The starting design is a 67-residue, three-helix minibinder that sits against a mostly loop-built surface of methylmalonyl-CoA mutase.

Target sequence: MGVAAGPIRVVVAKPGLDGHDRGAKVIARALRDAGMEVIYTGLHQTPEQIVATAIQEDADAIGLSILSGAHNTLFAAVIDLLKEREAEDILVFGGGIIPEADIPALKEKGVAEIFTPGATTQAIVDWVRENVRRPAGA

Starting binder: PPSLLEFENEEERLEEMREVLAFLREYDRQAGGGEELVRESVRFARERGDPYLAEYYAEVLVEFRNQ

The two are predicted to dock like this:
């Protein structure tokens, strides 16, 4: 098993219609405190912009924070763009206000994990460490 | 249940709405479906029982269609 070159790199984004980013900033801070490189794109980024940034920055994962109810469409758009750009090795995870009934379909589409509002920042950090750059056969 | 959307005043709300509309324009240019995207948010707000949020997204929808 090789150690991946450099720190884990995560894009943290709030696509679309959300008006504040406090939770996303808290997650970005926690990932940084854990030694990861975090690219926080800011509010109102389109799926095209988010995916372009992730590829340009050679990110290991994209974290999407969505409170607007558009999560099914926006997660799907990011997943589909990664497929189109042959960048499916970039993991997509997310959170926000996402009804539990929607989570199975999101995971079937390709979202690696959806965290509930009750999840701790440490749980998210631990999940990213354990799932990003997982060697074959691990 | 408390609203997911809080603004200090009308000016802050209108400024945020302008940024949301700019996002919708760019999303629509890139992928199409900007109107349907915000309709999803209206449905979500209504199903959640958040009338302030629903009214906000309904206003966004009207403004987007009038562009």
């Amino acid at each position: 098993m090789g150690v991946a070159a450099g720190p884990i790199r995560v894009v943290v984004a709030k696509p679309g219609l959300d008006g504040h980013d406090r939770g996303a900033k808290v997650i970005a801070r926690a990932l940084r405190d854990a030694g990861m490189e975090v690219i926080y794109t800011g509010l109102h980024q389109t799926p095209e912009q988010i995916v372009a940034t992730a590829i340009q920055e050679d990110a290991d994962a994209i974290g999407l924070s969505i409170l607007s109810g558009a999560h099914n469409t926006l997660f799907a758009a990011v997943i589909d763009l990664l497929k189109e750009r042959e960048a499916e090795d970039i993991l997509v995870f997310g959170g926000g206000i996402i009804p539990e009934a929607d989570i199975p379909a999101l995971k079937e589409k390709g979202v690696a994990e959806i965290f509930t509002p009750g999840a701790t920042t440490q749980a998210i950090v631990d999940w990213v460490r354990e799932n990003v750059r997982r060697p074959a056969g691990a | 249940p408390p609203s997911l959307l809080e603004f200090e005043n009308e000016e802050e709300r209108l400024e945020e709405m302008r940024e949301v509309l700019a996002f919708l324009r760019e999303y629509d240019r890139q992928a199409g479906g900007g109107e349907e995207l915000v309709r999803e948010s209206v449905r979500f707000a209504r199903e959640r029982g958040d009338p302030y949020l629903a009214e906000y997204y309904a206003e966004v929808l009207v403004e987007f269609r009038n562009q």

The binder's V20, F23, L24, L37 and Y57 surround target L17. Helix 1 runs along target H44 to E48, while helix 2 meets target S68 to L74. All structures here are computed, as is every verdict on whether a mutation strengthens, weakens or maintains binding; nothing is measured. Each trial modifies the baseline, the best design so far. Residues belong to the binder unless marked as the target's.

## Trial 1

Is Q to R at position 30, with E to T at position 40, an upgrade?

No, it is a predicted downgrade. Q30 in helix 1 hydrogen-bonds to target T46, and E40 in helix 2 to target T73. Both bonds disappear, and either loss could be responsible.

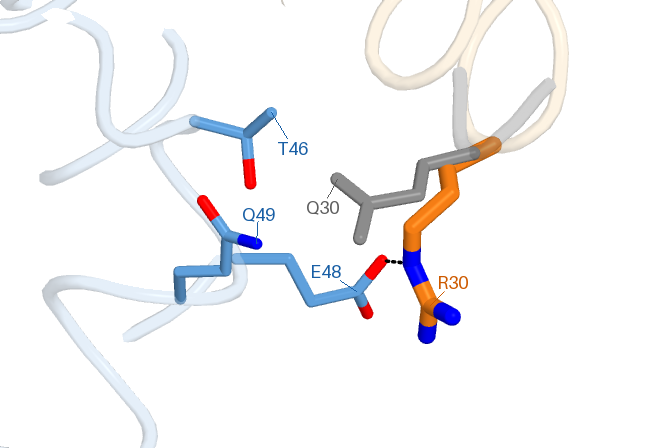
Q to R at position 30, with the old side chain gray, the new one orange, and target T46, E48 and Q49 blue. Only one of the repeated predictions is pictured each time, with dashes for its possible hydrogen bonds; the text follows the consensus of the predictions, so the two can differ.

## Trial 2

Would E to Q at position 26 be preferred over the baseline?

No, neither is predicted to bind better, so E26 stays. Both side chains rest against target T46 from helix 1, suggesting that this contact needs no charge.

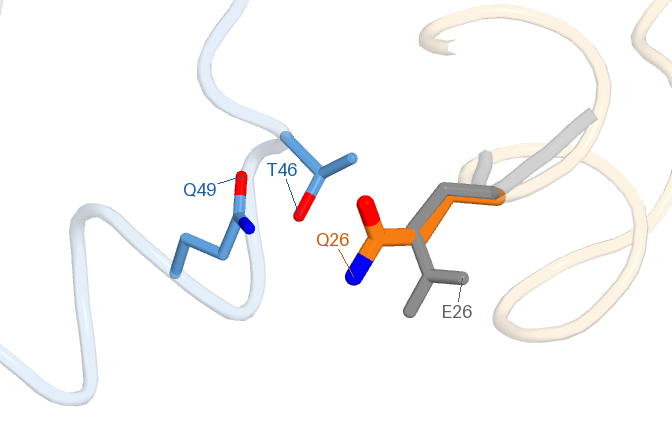
E to Q at position 26, beside target T46 and Q49.

## Trial 3

What is the expected effect of A to L at position 31 with E to R at position 47?

The pair is expected to enhance binding and joins the baseline. In helix 1, leucine reaches target P47, which alanine does not steadily touch. The added nonpolar contact may explain the gain, although R47 in helix 2, without a lasting target contact, could contribute indirectly.

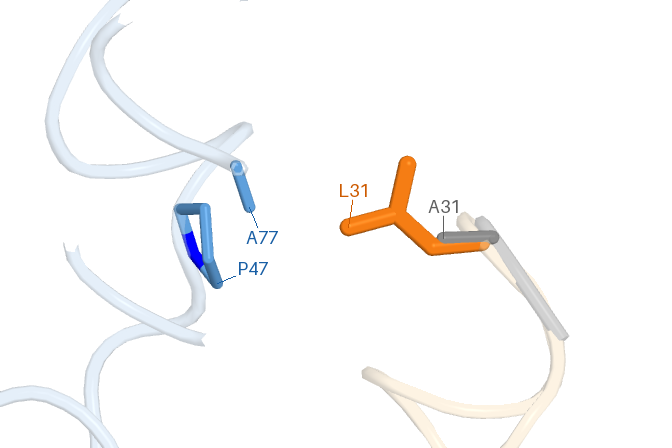
A to L at position 31, with target P47 and A77.

## Trial 4

Can a variant with E to D at position 19 and F to E at position 44 out-bind the baseline?

No, it is predicted to fall short. The shorter D19 in helix 1 only grazes target H44. In helix 2, F44 covers target S68, G69, H71, I97 and P99, whereas glutamate keeps only G69. A new contact between R48 and target I97 apparently cannot compensate.

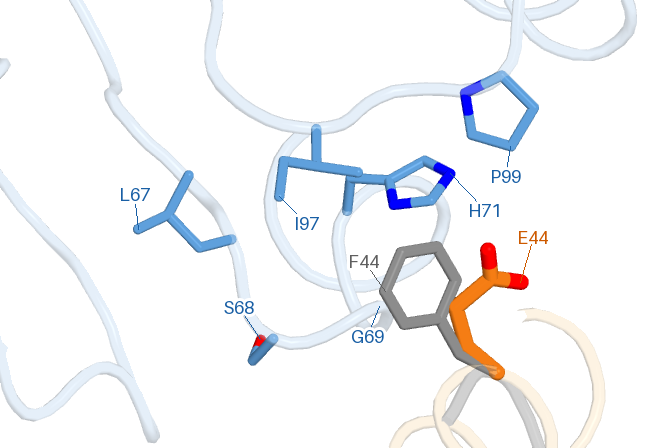
F to E at position 44, facing target L67, S68, G69, H71, I97 and P99.

## Trial 5

Is V to I at position 20, with V to F at position 38, beneficial, detrimental or neutral?

Strongly detrimental, by prediction. Both larger residues touch target L17, but Y57 loses its hydrogen bond and packing there, and E16 leaves target G19. Extra bulk may crowd an already filled site.

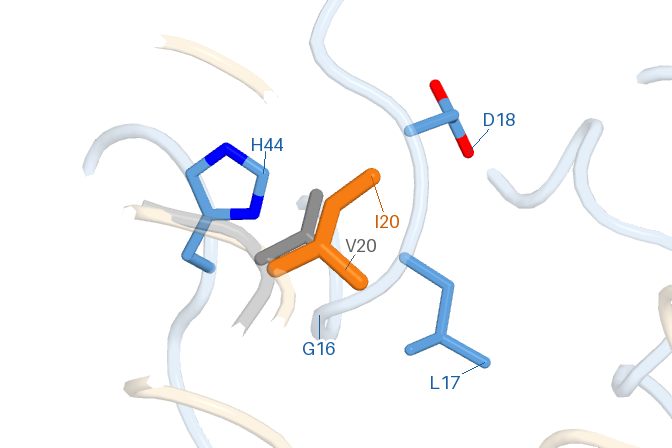
V to I at position 20, near target G16, L17, D18 and H44.

## Trial 6

Is L to H at position 24, with Y to K at position 57, an upgrade?

No, it is a large predicted downgrade. L24 in helix 1 and Y57 in helix 3 both lie against target L17, and Y57 hydrogen-bonds to its backbone. Polar replacements plausibly spoil this greasy enclosure, but the variant cannot be placed reliably, so its contacts are unknown.

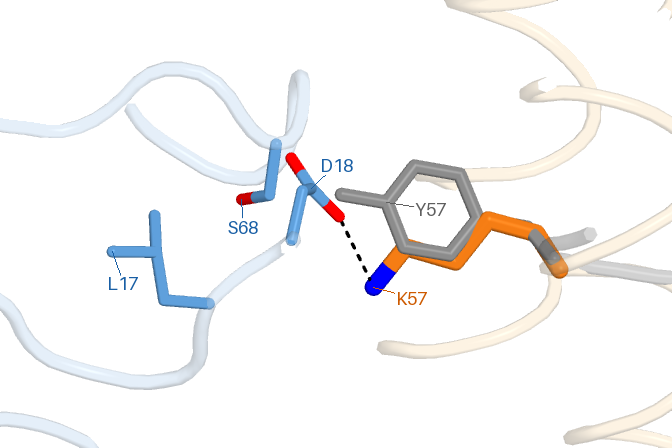
Y to K at position 57, with target L17, D18 and S68.

## Trial 7

Would L to I at position 5 be preferred for engaging the target?

Yes, it is predicted to bind better and is carried forward. This loop residue goes from no stable contact to brushing target H20, while E16 trades packing against target G19 for a hydrogen bond to its backbone. The benefit may therefore be indirect.

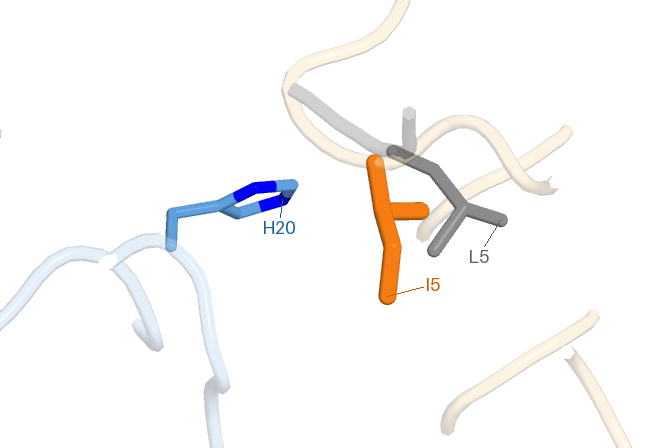
L to I at position 5, beside target H20.

## Trial 8

How is F to I at position 44 expected to affect binding?

It is expected to diminish binding sharply. Isoleucine retains target G69 but loses target S68, H71, I97 and P99. Being hydrophobic seems insufficient here without the ring's breadth and reach.

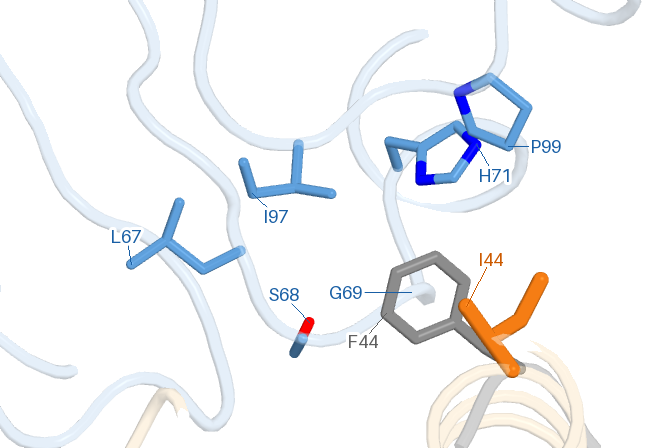
F to I at position 44, facing target L67, S68, G69, H71, I97 and P99.

## Trial 9

Can F to Y at position 23, with S to T at position 41, beat the baseline?

No, its computed binding falls far short. Both residues keep their contacts, including the hydrogen bond from position 41 to the backbone of target S68. Yet E16, E19 and F44 lose interactions with target G19, H44 and P99, respectively. The added hydroxyl or methyl may shift how the binder sits.

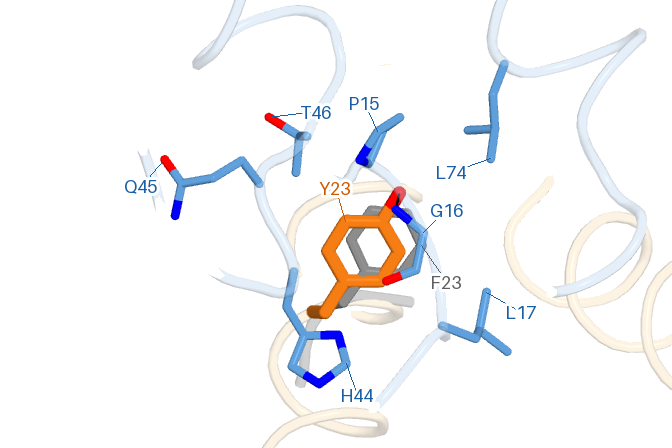
F to Y at position 23, among target P15 to L17, H44 to T46, and L74.

## Trial 10

Which label fits Q to E at position 30 with E to R at position 40: beneficial, detrimental or neutral?

Detrimental, with a large predicted loss. E30 preserves glutamine's contacts with target T46 and E48, while R40 gives up the hydrogen bond to target T73. That points toward position 40, though this pair alone cannot settle it.

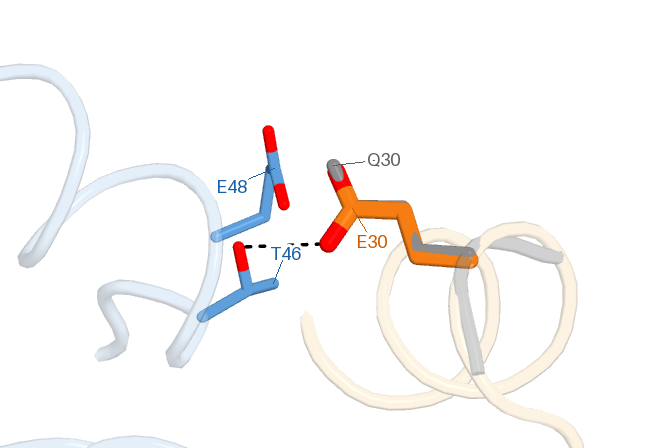
Q to E at position 30, beside target T46 and E48.

## Trial 11

Does L to Y at position 37, with Y to W at position 57, upgrade the design?

No, it is a steep predicted downgrade, with no dependable bound structure. L37 in helix 2 nestles among target L17, A70, T73 and L74, where tyrosine may not fit. Tryptophan also lacks the hydroxyl that Y57 offers the backbone of target L17.

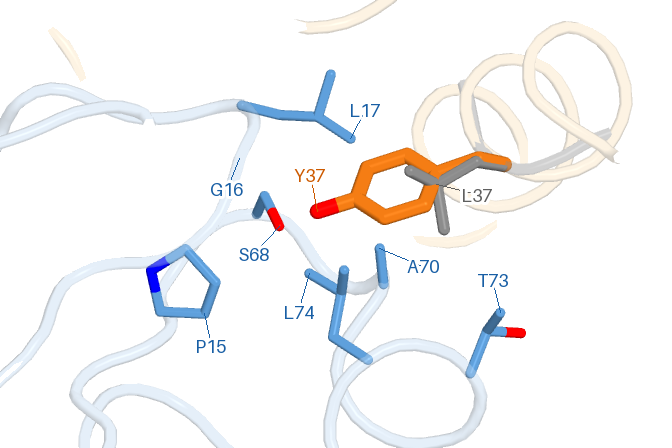
L to Y at position 37, overlaid on the earlier design's pose, with target P15 to L17, S68, A70, T73 and L74.

## Trial 12

Would F to L at position 23, with L to S at position 37, be preferred?

No, the baseline is predicted to bind far better. Shrinking both residues probably strips nonpolar cover from target L17, although the variant's placement is too uncertain to show this.

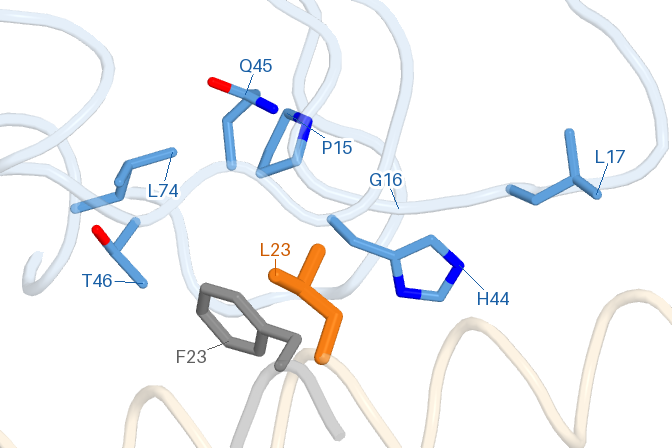
F to L at position 23, with target P15 to L17, H44 to T46, and L74.

## Trial 13

What should be expected from E to L at position 16 with L to A at position 24?

Greatly diminished binding is expected. In helix 1, L16 touches target G19 but cannot reproduce glutamate's hydrogen bonds to target G19 and H44, and A24 no longer reaches target L17. New contacts from F23 to target P15 and Y27 to target L74 do not rescue the pair.

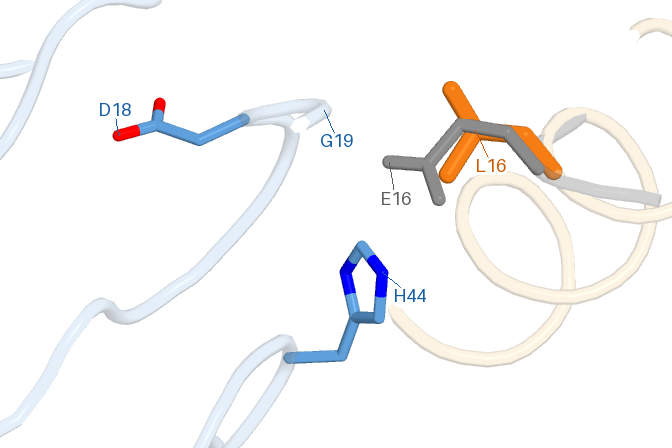
E to L at position 16, near target D18, G19 and H44.

## Trial 14

Can the variant with only L to Y at position 37 out-bind the baseline?

No, it is predicted to fall far short, again without a trustworthy bound arrangement. This mutation is thus damaging even with Y57 intact. The space between target L17 and L74 probably suits leucine better than a long, polar-tipped ring.

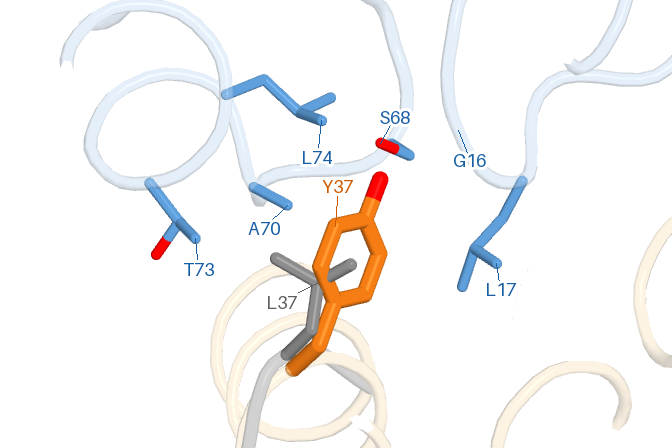
L to Y at position 37, with target G16, L17, S68, A70, T73 and L74.

## Trial 15

Is F to L at position 23 alone beneficial, detrimental or neutral?

Detrimental, by prediction. Leucine still meets target G16, L17 and H44 to T46, and V38 now contacts target L17, but the smaller side chain may fill the site less well. The loss is milder than in trial 12, suggesting that serine at position 37 adds harm there.

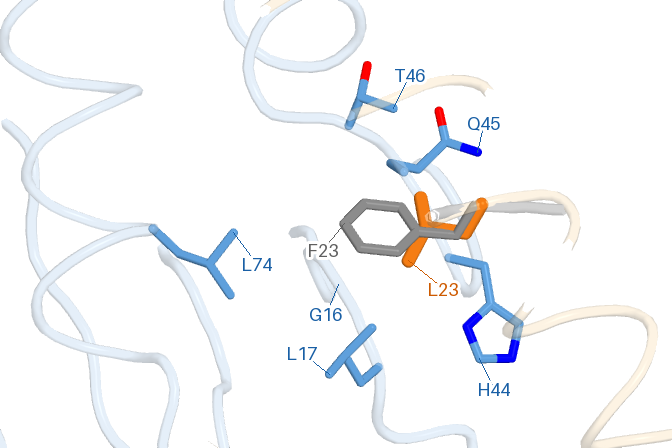
F to L at position 23, among target G16, L17, H44 to T46, and L74.

## Trial 16

Is F to S at position 44 an upgrade?

No, it is a computed downgrade. Serine keeps only target G69, and E16 loses its hydrogen bond to target G19. Every replacement tried for F44 surrenders the same surface, though the contacts do not explain why isoleucine fares worse than serine.

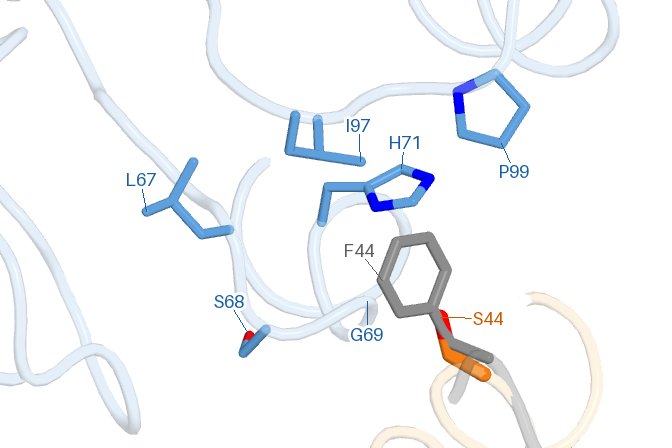
F to S at position 44, facing target L67, S68, G69, H71, I97 and P99.

## Trial 17

Would E to L at position 16 alone be preferred over the baseline?

No, the baseline's modelled binding is far stronger. Even with L24 intact and E19 gaining a hydrogen bond to target H44, leucine's packing against target G19 appears a poor substitute for glutamate's hydrogen bonds.

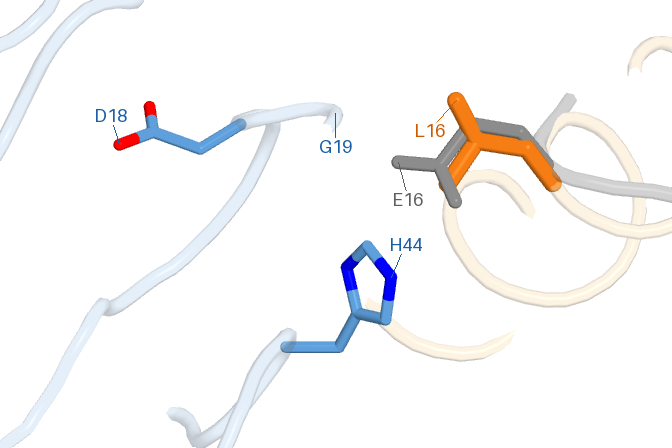
E to L at position 16, with target D18, G19 and H44.

## Trial 18

What is the expected effect of Q to E at position 30 with P to A at position 51?

Essentially none is expected, and the baseline stays. E30 keeps the hydrogen bond to target T46, and position 51 in helix 3 has no persistent target contact either way. Unless alanine masks a cost, arginine at position 40 is the likely cause of the loss in trial 10.

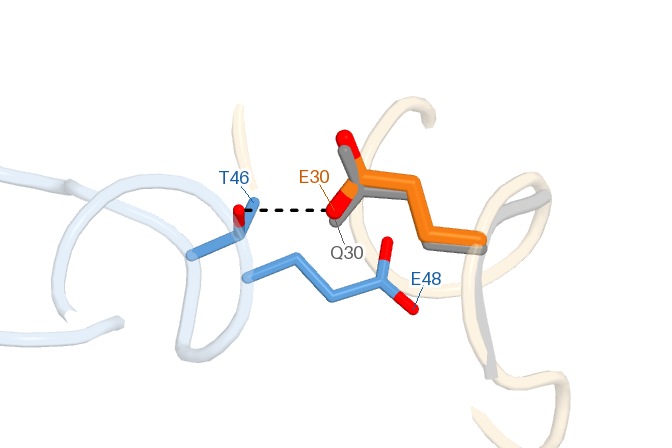
Q to E at position 30, with target T46 and E48.

## The final design

The best design carries L to I at position 5, A to L at position 31 and E to R at position 47. It is predicted to bind far better than the starting design, with a confidently modelled interface.

Final binder: PPSLIEFENEEERLEEMREVLAFLREYDRQLGGGEELVRESVRFARRRGDPYLAEYYAEVLVEFRNQ

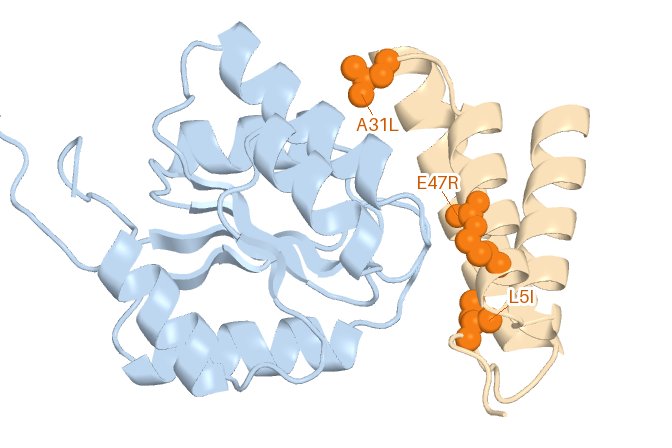
The final complex, with the target pale blue, the binder pale orange and side chains that differ from the start as orange spheres.

## What does this target want?

The predictions favor a close-fitting, largely nonpolar enclosure for target L17, built from V20, F23, L24, L37 and Y57, plus an aromatic ring at position 44 reaching target I97 and P99. They also favor hydrogen bonds from E16 to target G19 and H44, and probably from E40 to target T73. At the edges, they favor isoleucine at position 5 and leucine at position 31, the latter tested only alongside R47. Glutamate or glutamine appears acceptable at positions 26 and 30.

They disfavor replacing either F23 or F44 with a smaller residue, removing those hydrogen bonds, and adding bulk or polarity around target L17.